Nanobody mutations against a molybdopterin synthase sulfur carrier subunit

The target is the molybdopterin synthase sulfur carrier subunit from a Euryarchaeota archaeon.

Target sequence: MANYVGCRGTFNCGKPPVLIVASIGEGSFPIRVNGRLAEEFGVSRLSLTVRTPATILDVLDALGTEYPESISTIGEAIPFVSGRHKNATEKLQSGQEITLLMPAAGG

Starting nanobody, numbered sequentially along the chain: QVQLVESGGGLVQAGGSLRLSCAASGFTDSLFVLAWYRQAPGKEREWVAAIFTNYGRIKYADSVKGRFTISRDNAKNTVYLQMNSLKPEDTAVYYCYVMGGGSYWGQGTQVTVSA

Every structure and every effect on binding described here is a computational prediction, not a measurement.

Mutant 1. V33T in CDR1 and R57T in CDR2 are together expected to enhance affinity over the starting nanobody. Binder Val33 lies against target Ile71, whereas the similarly sized Thr33 has a hydroxyl and hydrogen-bonds to target Asp61. Binder residue 57 only grazes target Thr65 before and after, so V33T is the likelier cause, though it is not tested alone. Elsewhere in the binder, Thr53 also bonds to target Asp61, Met99 gains target Leu60 and Ile74, and Phe32 leaves target Leu57 and Asp61. This mutant becomes the template, the design on which new mutations are made and against which they are judged.

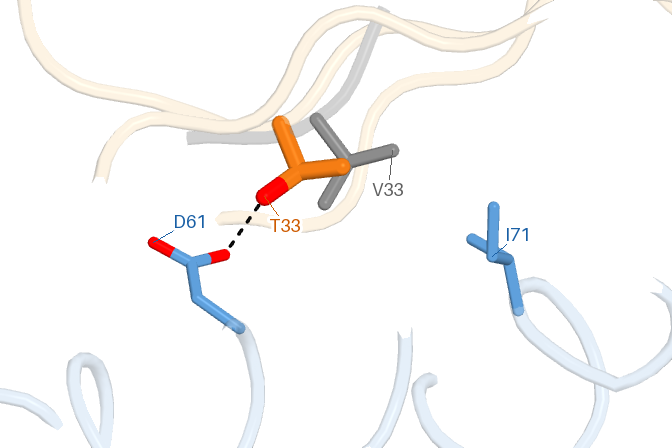
V33T near target Asp61 and Ile71, with the old side chain in gray, the new one in orange and target residues in blue. Only one of the repeated predictions is pictured each time, with dashes for its possible hydrogen bonds; the text goes by what most predictions agree on, which may be fewer bonds.

Mutant 2. With F52S and Y55G, both in CDR2, the nanobody is expected to be a weaker binder. The ring of binder Phe52 covers Asp61, Gly64, Thr65 and Ile71 on the target, while serine merely brushes Asp61 and Thr65. Glycine at binder position 55 gives up the tyrosine's contact with target Arg51. Loss of buried aromatic surface is a plausible reason, but the two mutations cannot be separated. Neither is kept.

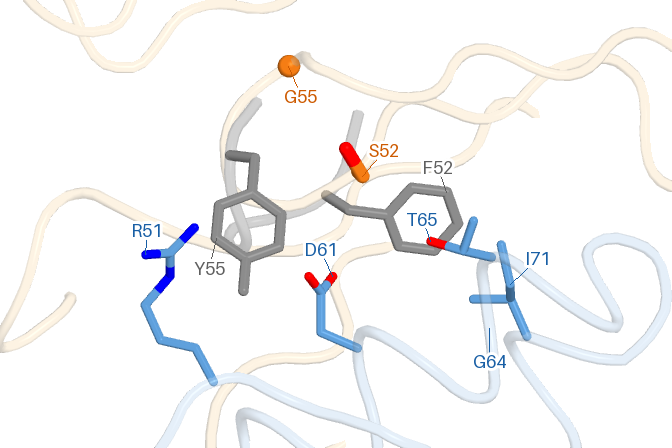
F52S and Y55G with target Arg51, Asp61, Gly64, Thr65 and Ile71.

Mutant 3. Y55W alone is expected to leave affinity about the same. Binder Tyr55 rests against target Arg51, and the larger tryptophan makes only glancing contact with target Glu26 and Arg51. This suggests that close packing of the tyrosine contributes little here. The template keeps Tyr55.

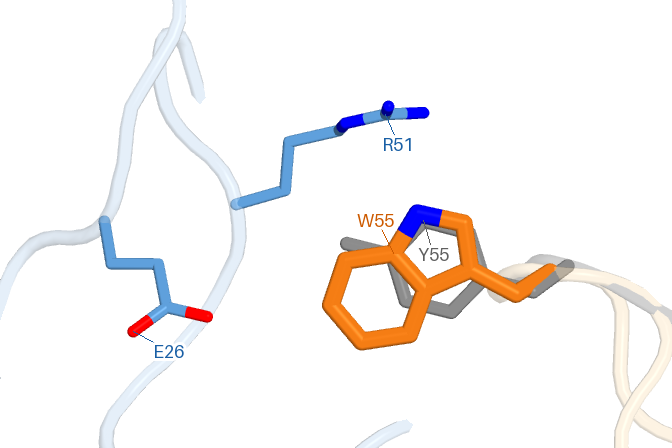
Y55W with target Glu26 and Arg51.

Mutant 4. Combining Y55E in CDR2 with M99W in CDR3 is expected to reduce affinity. Binder Glu55 replaces the tyrosine's packing with a salt bridge to target Arg51. Binder Trp99 retains the methionine's contacts with target Leu60, Ile74 and Gly75 and adds a hydrogen bond to target Asp61. These contacts look favorable and do not explain the result. Both mutations are dropped.

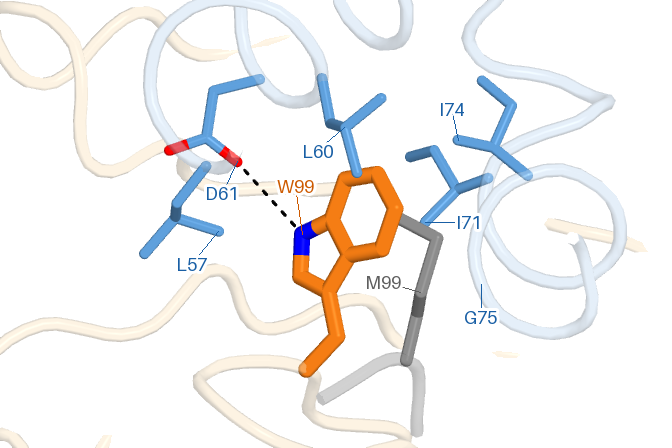
M99W among target Leu57, Leu60, Asp61, Ile71, Ile74 and Gly75.

Mutant 5. N54K in CDR2 with M99L in CDR3 is expected to bind about as well as the template. Binder Lys54 forms a salt bridge with target Asp58, where the asparagine bonds to that residue's backbone. The shorter, branched Leu99 of the binder keeps target Gly75 but loses Leu60 and Ile74, and the bond from binder Thr53 to target Asp61 also goes. Gains and losses may cancel. The template is unchanged.

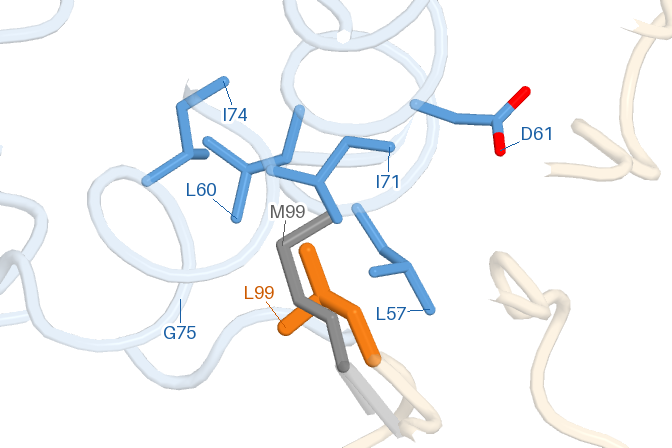
M99L among target Leu57, Leu60, Asp61, Ile71, Ile74 and Gly75.

Mutant 6. For A50V in CDR2, no real change in affinity is expected. Binder Ala50 hardly reaches target Ile71, and valine's extra methyl groups bring it into proper contact. The binder already surrounds that isoleucine with Trp47, Phe52 and Tyr97, so further cover may add little. Ala50 stays.

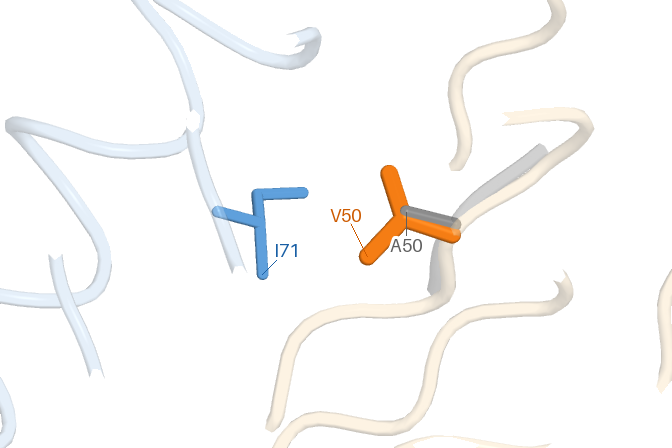
A50V beside target Ile71.

Mutant 7. F32Y in CDR1 is expected to give a stronger binder. In the template, Phe32 has no lasting contact with the target. Tyrosine settles against target Leu57, Asp58 and Asp61 and hydrogen-bonds to Asp58. A ring tipped with a hydroxyl appears to suit this helix, where a hydrophobic side chain lies beside acidic ones. Binder Thr33 also gains contact with target Ile71, and binder Tyr55 bonds to target Glu26, although binder Thr53 loses a bond to target Asp61. F32Y joins V33T and R57T in the template.

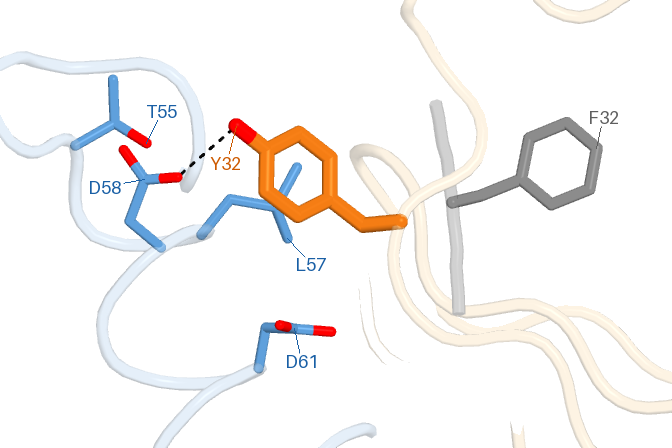
F32Y with target Thr55, Leu57, Asp58 and Asp61.

Mutant 8. T33R in CDR1 is expected to reduce affinity sharply. Binder Thr33 bonds to target Asp61 and touches Ile71, while arginine forms a salt bridge with Asp61 and leans on target Leu60. The neighboring binder Tyr32 loses its hold on target Leu57 and Asp58. The site accommodates valine and threonine, so arginine is probably too long, displacing its neighbor despite the matching charge. The template keeps Thr33.

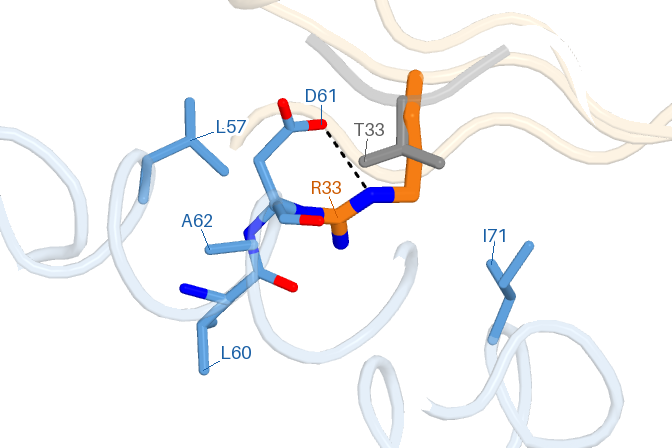
T33R with target Leu57, Leu60, Asp61, Ala62 and Ile71.

Mutant 9. The mutant carrying Y32W in CDR1 and S103Q in CDR3 is expected to be a weaker binder. Binder Trp32 only skims target Asp61, without the tyrosine's packing or its bond to target Asp58. Binder Gln103 keeps the serine's contact with target Gly75 and adds Glu76. The visible loss is mainly at position 32, which suggests a poor fit for the bulkier ring, though the pair does not isolate it. Neither mutation is carried forward.

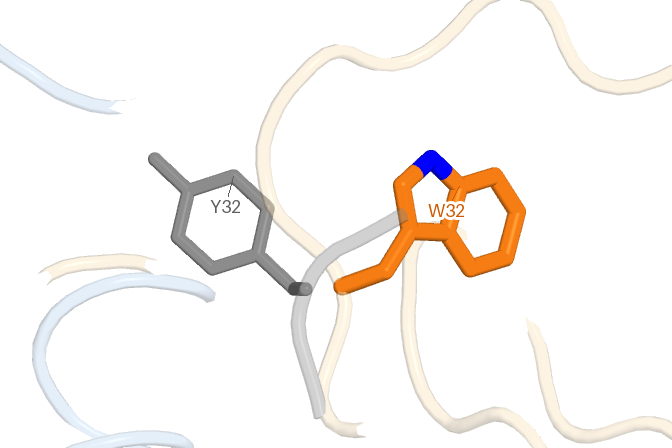
Y32W, with the old binder superimposed on the new pose and no target residue near enough to draw.

Mutant 10. From M99A in CDR3, a large reduction in affinity is expected. Binder Met99 reaches into a mostly hydrophobic patch formed by target Leu57, Leu60, Ile74 and Gly75, and alanine makes no stable contact there. The nanobody shifts on the target, and binder Tyr32 separates from target Asp58. The long, flexible methionine seems to anchor the pose, a role that leucine may partly fill but a lone methyl group cannot. Met99 is retained.

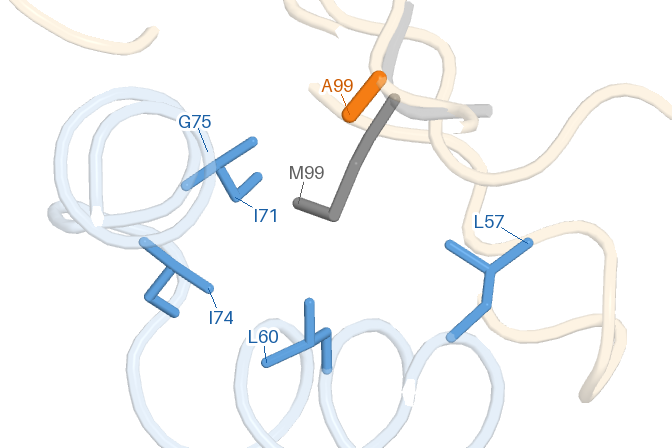
M99A with target Leu57, Leu60, Ile71, Ile74 and Gly75.

Mutant 11. F52Y in CDR2 plus Y97P in CDR3 is expected to make a much weaker binder. Binder Tyr52 preserves the phenylalanine's contacts and adds a hydrogen bond to the backbone of target Gly64. Proline at binder position 97 loses the tyrosine's contacts with target Ile71 and Ser72. In CDR1, Tyr32 parts from target Asp58 and Thr33 from target Ile71. This pair alone cannot assign the loss to either mutation, and both are discarded.

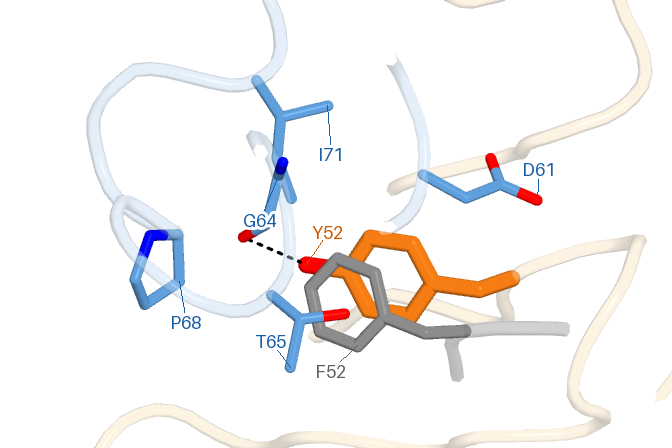
F52Y with target Asp61, Gly64, Thr65, Pro68 and Ile71.

Mutant 12. Y97P by itself is expected to reduce affinity greatly. Binder residue 97 again loses target Ile71 and Ser72, and the same CDR1 contacts disappear. The proline is therefore enough to produce a large predicted loss, which leaves the effect of F52Y unresolved. Proline lacks a backbone NH and restricts the chain, so it may distort the strand leading into CDR3 as well as removing the ring. The template keeps Tyr97.

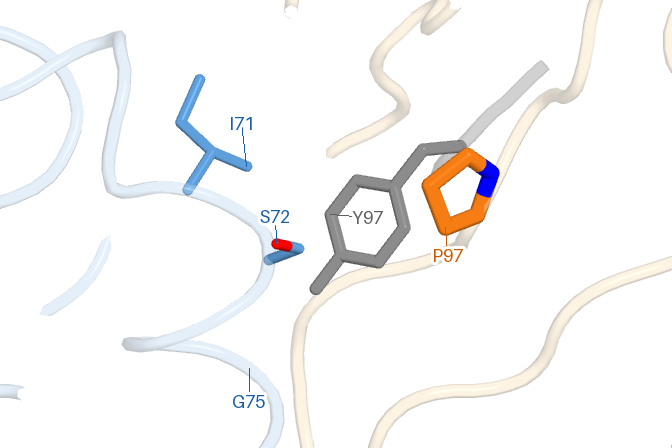
Y97P with target Ile71, Ser72 and Gly75.

Mutant 13. T53V and Y55I, both in CDR2, are expected to reduce affinity. Binder Thr53 has a backbone hydrogen bond with target Asp61, a residue that valine scarcely contacts. At binder position 55, isoleucine trades the tyrosine's contacts with target Glu26 and Arg51 for packing against Asp61 and Ala62. Binder Tyr32 also loses target Asp58. Nonpolar side chains may be a poor match for this charged surface, though the share of each is unknown. Neither is adopted.

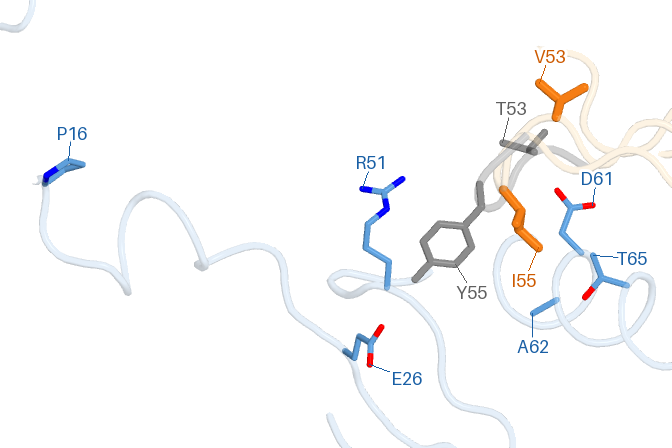
Y55I and T53V with target Glu26, Arg51, Asp61, Ala62 and Thr65.

Mutant 14. With K59L in CDR2 and S103Y in CDR3, a weaker binder is expected. Binder Lys59 hydrogen-bonds to the backbone of target Thr65, near a helix end where a positive charge is generally favorable. Leucine touches target Thr65 and Pro68, but its side chain cannot donate that bond. Binder Tyr103 extends the serine's contact from target Gly75 to Glu76, while binder Tyr32 loses its bond to target Asp58. The added packing apparently fails to repay the lost hydrogen bonds, and the template stands.

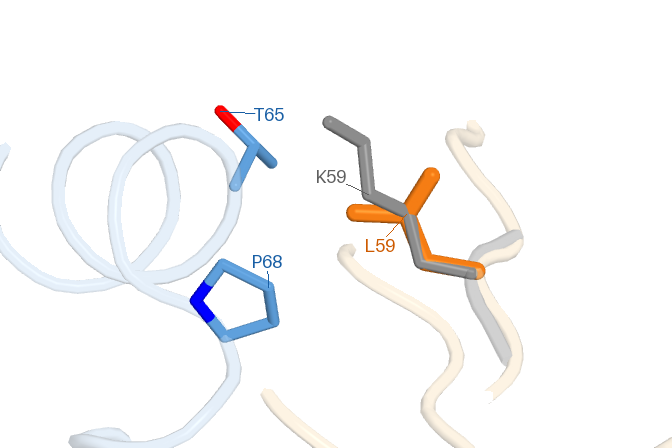
K59L with target Thr65 and Pro68.

Mutant 15. Y97L and S103L, both in CDR3, are expected to have little net effect on affinity. Binder Leu97 keeps the tyrosine's contact with target Ser72 but not with Ile71. Binder Leu103 touches target Ser72 in addition to Gly75, which may compensate. An aromatic ring at position 97 thus seems dispensable in this pairing, consistent with proline acting partly through the backbone. The template remains as it is.

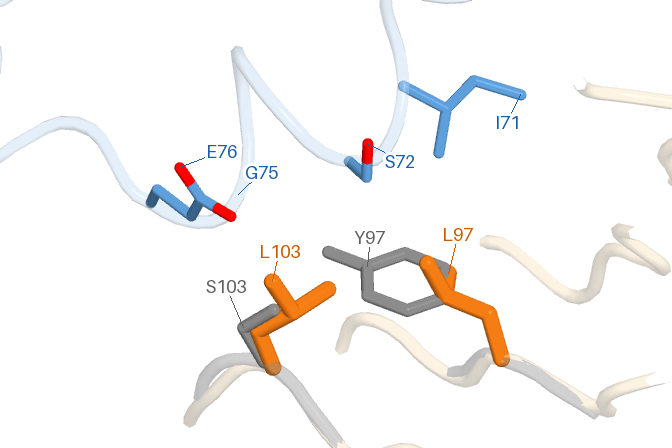
Y97L and S103L with target Ile71, Ser72, Gly75 and Glu76.

Mutant 16. Y55R and T57G, both in CDR2, are expected to enhance affinity. Where binder Tyr55 contacts target Glu26 and Arg51, arginine forms a salt bridge with target Glu66, bonds to the backbone of Thr49 and lies along Ala62. Binder Asn54 gains hydrogen bonds to target Asp58 and the backbone of Arg51. Binder Gly57 gives up the threonine's contact with target Thr65, but its flexibility may help the loop settle. The arginine offers the more direct explanation, though neither mutation is tested alone. Both enter the template.

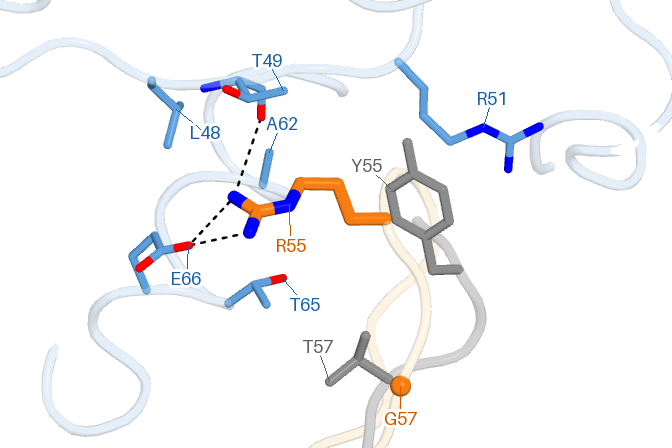
Y55R and T57G with target Leu48, Thr49, Arg51, Ala62, Thr65 and Glu66, the old binder superimposed on the new pose.

Mutant 17. L31D in CDR1 with R55E in CDR2 is expected to give a far weaker binder. Binder residue 31 has no persistent target contact as either leucine or aspartate. Binder Glu55 loses the arginine's contacts with target Thr49, Ala62 and Glu66 and pairs with target Arg51 instead. The nanobody moves, and its Tyr32 no longer lies against target Leu57, Asp58 and Asp61. Added negative charge near an acidic surface is a plausible cause, and either mutation could contribute. Both are rejected.

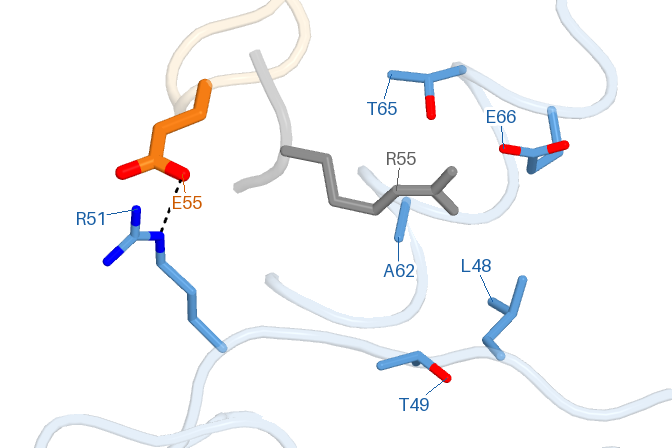
R55E with target Leu48, Thr49, Arg51, Ala62, Thr65 and Glu66.

The best design overall is mutant 16, which differs from the start by F32Y, V33T, Y55R and R57G, the last by way of threonine. It is expected to be a much stronger binder than the starting nanobody, and its interface is predicted with confidence.

Final sequence: QVQLVESGGGLVQAGGSLRLSCAASGFTDSLYTLAWYRQAPGKEREWVAAIFTNRGGIKYADSVKGRFTISRDNAKNTVYLQMNSLKPEDTAVYYCYVMGGGSYWGQGTQVTVSA

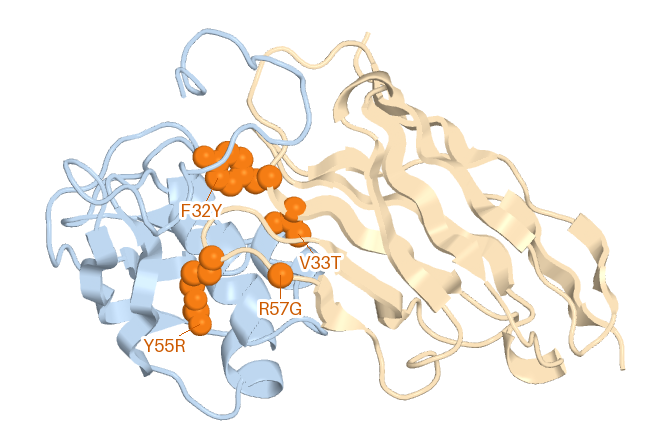
The whole final complex, with the target in pale blue, the binder in pale orange and side chains that differ from the start as orange spheres.

The predictions favor a binder that meets the target's acidic Asp58, Asp61 and Glu66 with hydrogen-bond donors of suitable size. In the binder, that means tyrosine at 32, a small polar threonine at 33, and arginine at 55 together with glycine at 57, supported by Thr53, Asn54 and Lys59. They also favor covering the hydrophobic surface alongside. Binder position 99 needs a sizeable nonpolar side chain, such as methionine facing target Leu57 and Leu60. Binder Phe52 and Tyr97 cover target Ile71, although leucine at 97 is tolerated when paired with leucine at 103. The binder's framework residues Tyr37, Trp47 and Trp105 contact the target between Pro68 and Ser72, but their importance is untested.

The clearest things to avoid in the binder, according to the predictions, are a long arginine at 33, truncation to alanine at 99 and proline at 97. Paired mutations also argue, less firmly, against tryptophan at 32, serine at 52, glutamate at 55 and aliphatic replacements at 53, 55 and 59. A new salt bridge or extra packing does not by itself raise predicted affinity, and most mutants that pull binder Tyr32 away from target Asp58 offer some new contact yet are still expected to be weaker binders.